# Fitting a minibinder to a universal stress protein

How does a binder cover a surface where greasy side chains lie among arginines? This site on a universal stress protein mixes leucines, isoleucines and prolines, which favor nonpolar partners, with charged groups that need water or a polar contact. An 87-residue minibinder has to accommodate both. All structures and outcomes here come from computation, and none has been measured in the laboratory.

Target sequence: MRVMVGVARRGAPELLKDLDRLLPLRDMELLLVHVIDNGARGEIGLARGRLLPRPIPPHRLRTIGDAERHGAALALDEAAGAAASLGARSETVVAEGEPGRVISTMAEARGCDLVALTVREDRGAERAGPHSLGHTARFVSDHSPCPVLLVRGRRPG

Starting binder: MSREEFLDFLKEEMPDILEEEVGIDNPEDVDITIILFPPEDTGDDEYEFALVFYLDDGRKLIFYSIIKDEEAKKLIRRRRRRRRRRR

Each design makes one mutation in the incumbent, the best binder so far, and is judged against it.

## A loop and the second helix

Problem 1. Binder loop residue E28 has no steady contact with the target. Predict the consequence of E28D for target engagement.

Solution. Probably no change. The shorter D28 rests against target G157, but keeping the same charge at a peripheral position seems to matter little. The starting binder remains the incumbent.

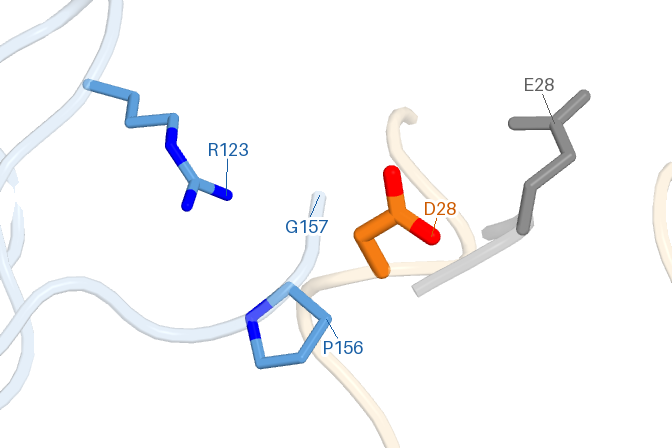
E28D near target R123, P156 and G157, with the old binder overlaid on the new pose; close-ups show the old side chain in gray, the new in orange and target residues in blue. These views use one predicted model apiece and draw its polar contacts as dashes; some don't hold up in repeat predictions, and the text doesn't count them.

Problem 2. L75, in the binder's second helix, leans on target R50. Which direction does predicted binding move with L75F?

Solution. Nowhere; it stays about flat. The ring reaches both R50 and L51 of the target, while binder F49 loses touch with that leucine. One nonpolar contact may simply replace another.

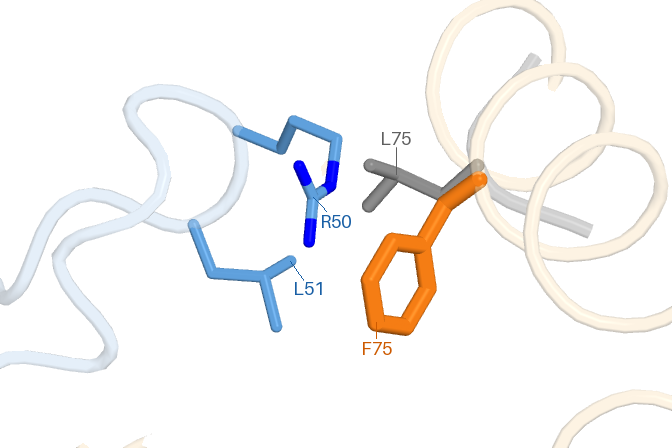
L75F with target R50 and L51.

Problem 3. Does L75V, which shrinks the side chain lying against target R50, improve predicted binding?

Solution. No, it is roughly neutral. V75 has no steady target contact, which suggests that the leucine's contact contributes little.

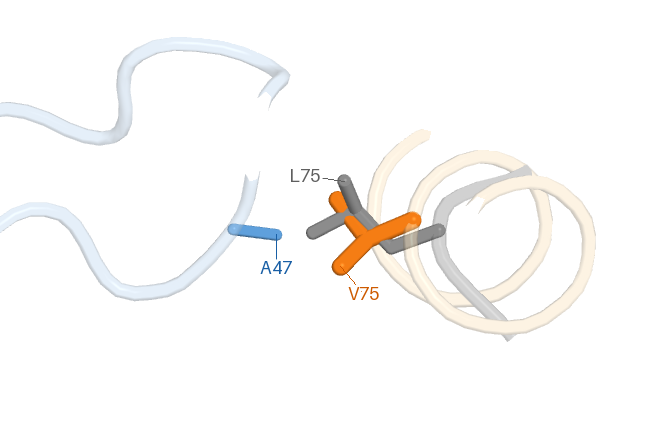
L75V near target A47, with the old binder overlaid on the new pose.

## The strands and the helical tail

Problem 4. The binder's own L51, in its second strand, makes no consistent target contact. Does L51M reduce predicted affinity?

Solution. No, it leaves it about as is. Methionine is similarly nonpolar and also stays out of contact. A salt bridge appears between binder E20 and target R48, without evident benefit.

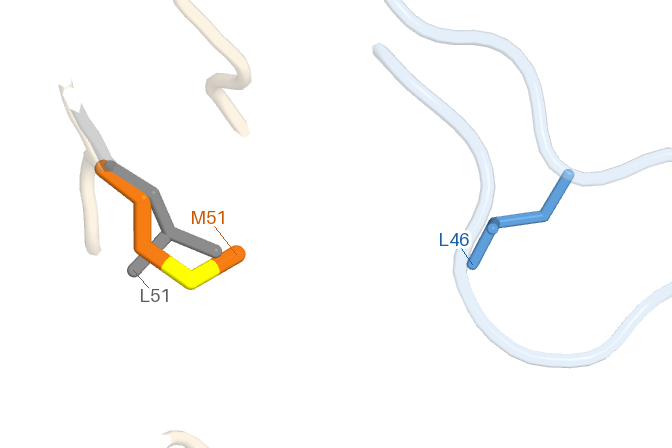
Binder L51M near target L46.

Problem 5. K60, in the binder's third strand, forms a salt bridge with target E68 and hydrogen bonds with the backbone of target D37 and G42. Predict the consequence of K60E for engagement.

Solution. Probably no change, despite the charge reversal. E60 still hydrogen bonds to target D37, but loses the G42 bond and puts a like charge beside E68. Binder Y54 switches its hydrogen bond from target E68 to R9, so local rearrangement may absorb the cost. The incumbent keeps its lysine.

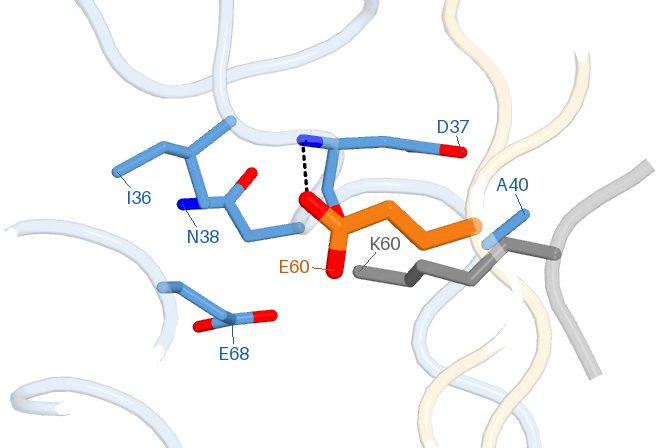
K60E with target I36, D37, N38, A40 and E68.

Problem 6. A50, in the binder's second strand, sits against I64 of the target's helix. Which direction does predicted binding move with A50V?

Solution. It holds level. Valine meets the same isoleucine, so the extra bulk appears tolerated but unrewarded. New salt bridges from binder D56 to target R120 and R123 bring no net gain either.

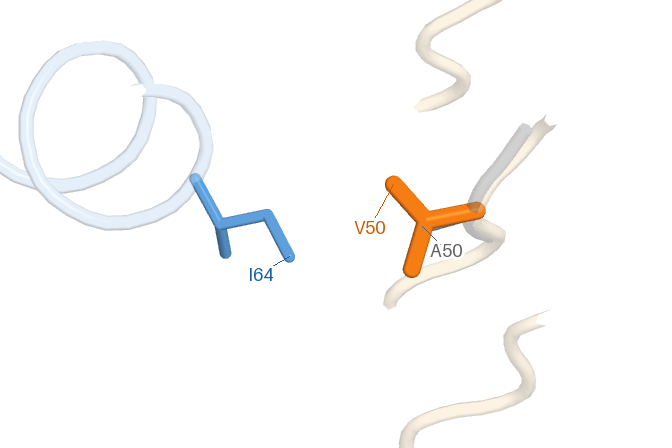
A50V with target I64.

Problem 7. R82, in the arginine-rich end of the binder's second helix, has no steady target partner. Does R82W improve predicted binding?

Solution. No, it is about neutral. Tryptophan finds no partner either, and a large ring presumably offers little without a surface to cover.

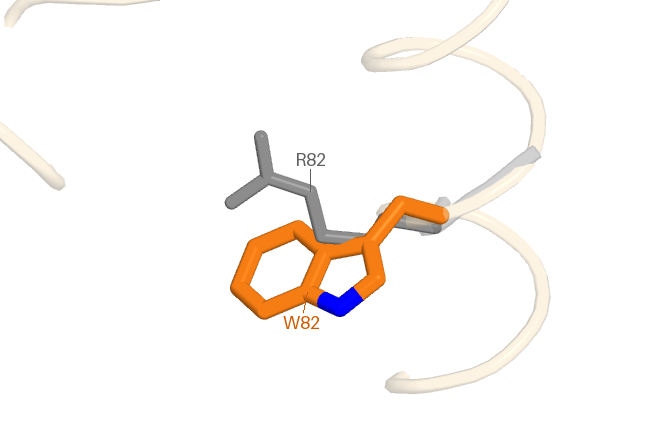
R82W with the old binder overlaid on the new pose and no target residue close enough to draw.

## Loops and helices facing the target

Problem 8. Binder loop residue F37 lies across R60, T63 and I64 of the target's helix. Does F37I reduce predicted affinity?

Solution. No, affinity is expected to stay similar. I37 retains only the contact with target R60, while binder F9 picks up target L51. Either the ring is dispensable or adjustments elsewhere compensate. The incumbent is still the starting binder.

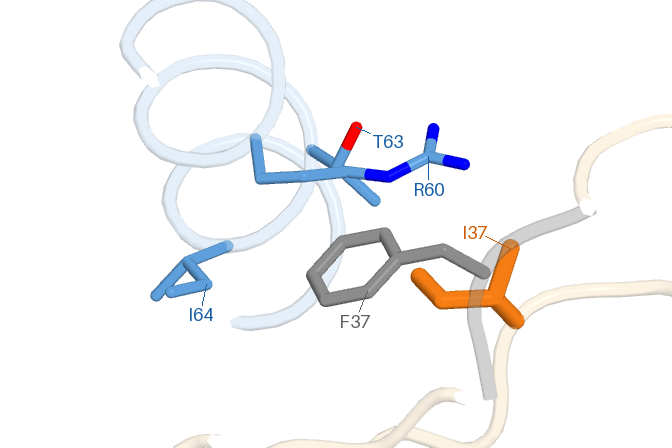
F37I with target R60, T63 and I64.

Problem 9. E21, in the binder's first helix, touches target L46 and hydrogen bonds to the backbone of target A47. Predict the consequence of E21N for engagement.

Solution. Probably stronger engagement, and this design becomes the incumbent. N21 settles against target I44, and binder F9 and E13 now meet target L51, although binder I17 and F49 lose their contacts with this loop. A shorter, uncharged side chain plausibly suits the greasy patch, because a carboxylate is costly to shield from water.

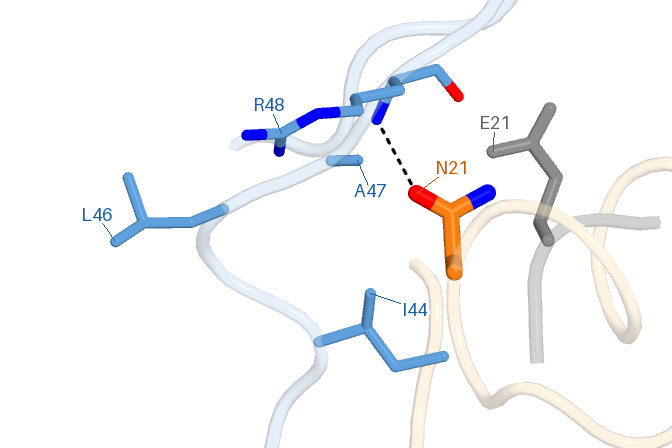
E21N with target I44, L46, A47 and R48, the old binder overlaid on the new pose.

Problem 10. Binder loop residue N26 has no steady target contact. Which direction does predicted binding move when N26H is added to E21N?

Solution. Neither way. H26 only grazes target R123, probably too lightly to matter, and is not carried forward.

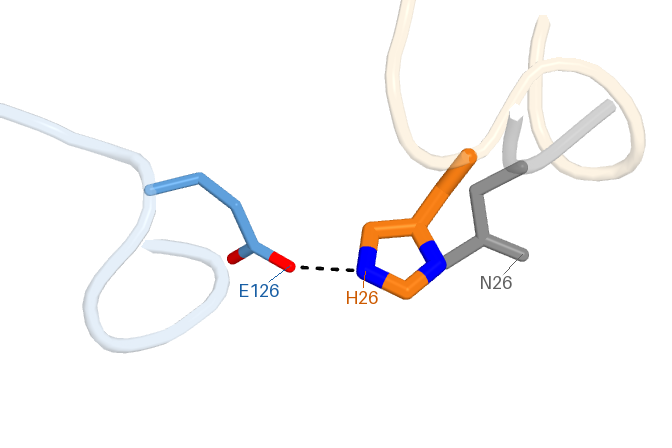
N26H near target E126.

Problem 11. In the incumbent, L75 of the second helix touches both R50 and L51 of the target. Does L75Q improve predicted binding?

Solution. No, it is roughly neutral. Glutamine stays against target R50 but lets go of L51. Since phenylalanine, valine and glutamine all perform much like leucine, this position appears to ask for no particular chemistry.

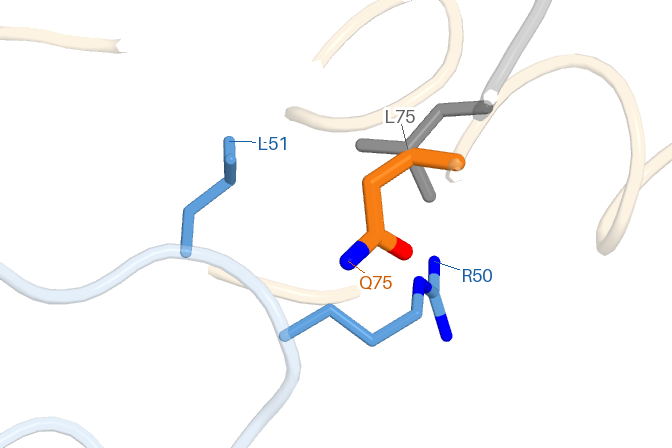
L75Q with target R50 and L51.

## The sheet and its connecting loops

Problem 12. I35, in the binder's first strand, presses against I64 and A67 of the target's helix. Does I35V reduce predicted affinity?

Solution. No, it raises it, and the incumbent now carries E21N and I35V. Valine only brushes target T63, I64 and A67, and a salt bridge from binder D56 to target R120 disappears, so the contacts do not explain the gain. Perhaps trimming one carbon lets the sheet sit more comfortably against the helix while keeping a branched side chain suited to a strand.

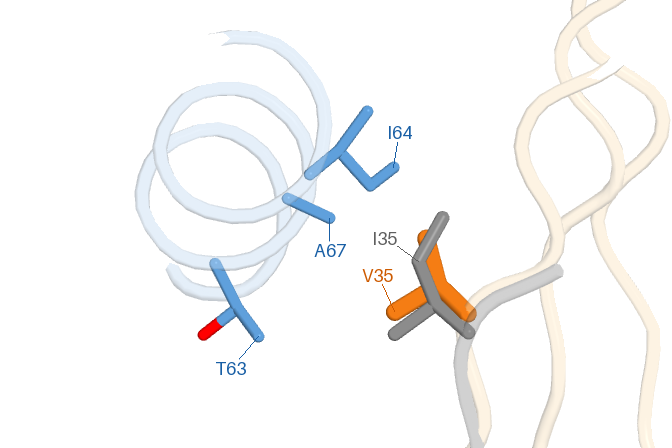
I35V with target T63, I64 and A67.

Problem 13. Binder loop residue D41 makes no steady target contact. Predict the consequence of D41E for engagement.

Solution. Probably no change. The longer E41 hydrogen bonds to target H59 and forms a salt bridge with target R60, but binder E40 loses its own bridge to that arginine. The acids seem merely to trade places, and D41 stays.

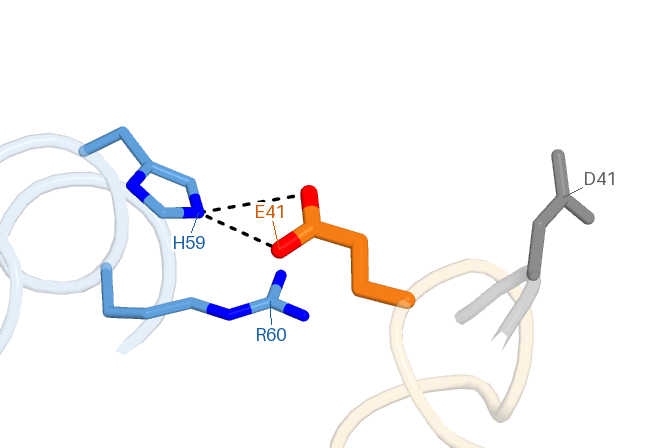
D41E with target H59 and R60, the old binder overlaid on the new pose.

Problem 14. Y64, in the binder's third strand, pairs backbone to backbone with target R54 and lies along target R54, P55, I56 and P57. Which direction does predicted binding move with Y64E?

Solution. Sharply downward. E64 forms salt bridges with target R54 and R60, but the backbone pairing and the ring's packing are gone. The pose shifts, and binder F9, E13 and N21 lose their contacts with target L51 and I44. The tyrosine likely anchors the strand by covering a proline-rich surface, a job that exposed charge pairs cannot take over. The incumbent keeps Y64.

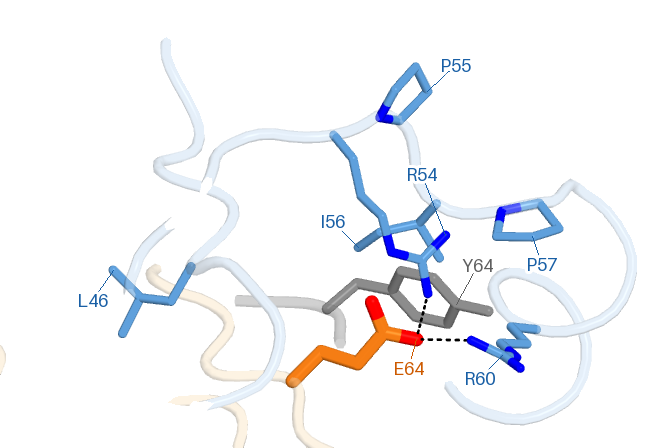
Y64E with target L46, R54, P55, I56, P57 and R60.

Problem 15. Binder loop residue D25 has no steady partner on the target. Does D25E improve predicted binding?

Solution. No, it makes little difference. The longer acid also finds no partner, so the target probably sees much the same surface.

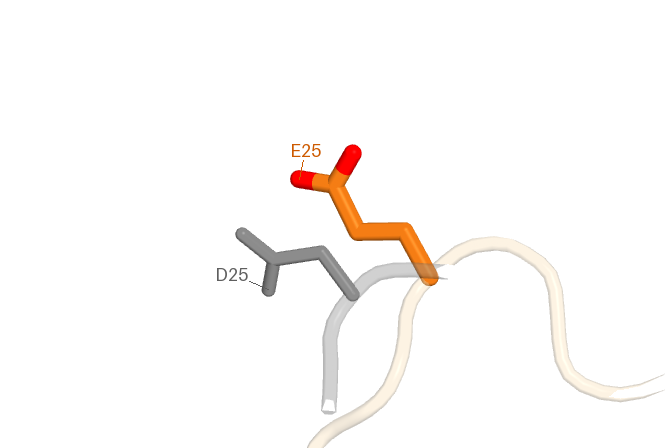
D25E, with no target residue close enough to draw.

Problem 16. D56, in the loop before the binder's third strand, makes glancing contact with target R120. Does D56P reduce predicted affinity?

Solution. No, it leaves it about the same. Proline skims target D122 and A125. Binder D31 moves its salt bridge from target R9 to R10, and binder D29 and T33 lose hydrogen bonds to those arginines. This polar edge seems to allow several comparable arrangements, and the incumbent stands.

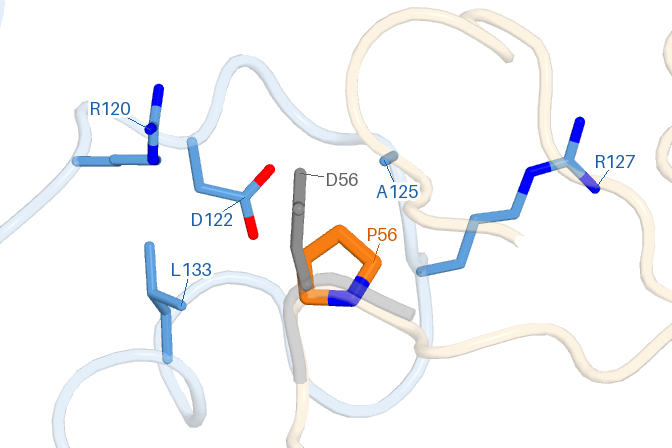
D56P with target R120, D122, A125, R127 and L133.

## What this target wants

The best design overall carries E21N and I35V. It is predicted to bind better than the starting binder, with a confidently modelled interface.

Final binder: MSREEFLDFLKEEMPDILEENVGIDNPEDVDITIVLFPPEDTGDDEYEFALVFYLDDGRKLIFYSIIKDEEAKKLIRRRRRRRRRRR

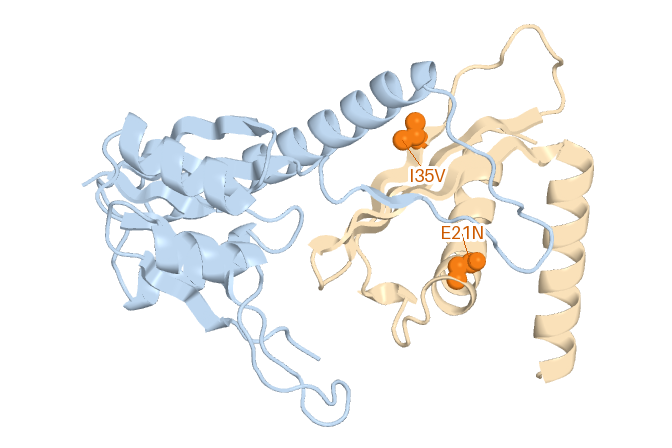
The final complex, with the target in pale blue, the binder in pale orange and the side chains changed by E21N and I35V as orange spheres.

The predictions favor an interface built on the binder's third strand, from K60 to I66, whose backbone hydrogen bonds to target G42, I44 and R54. Binder L61, I62 and F63 supply nonpolar cover for target I44, P53, I56 and I64, although their importance is inferred from contacts alone. The clearest evidence is for binder Y64, whose aromatic ring lies along target R54 to P57. Avoid an acid there, even with arginines in reach.

Beside this core, the predictions favor a short, neutral asparagine at binder position 21, facing target I44 and L46, and the smaller valine at position 35, facing the target's helix. Binder positions 37 and 50 each accept either nonpolar residue tried, and position 75 tolerates changes in both size and polarity.

At the rim, binder D31 pairs with target R9, and binder E40 and E48 pair with target R60. Acids suit these spots, but extra salt bridges bring no consistent predicted gain, and neither do mutations at positions out of the target's reach. The modelled complexes favor preserving the strand pairing and its aromatic anchor, then adjusting size and charge along the nonpolar patches.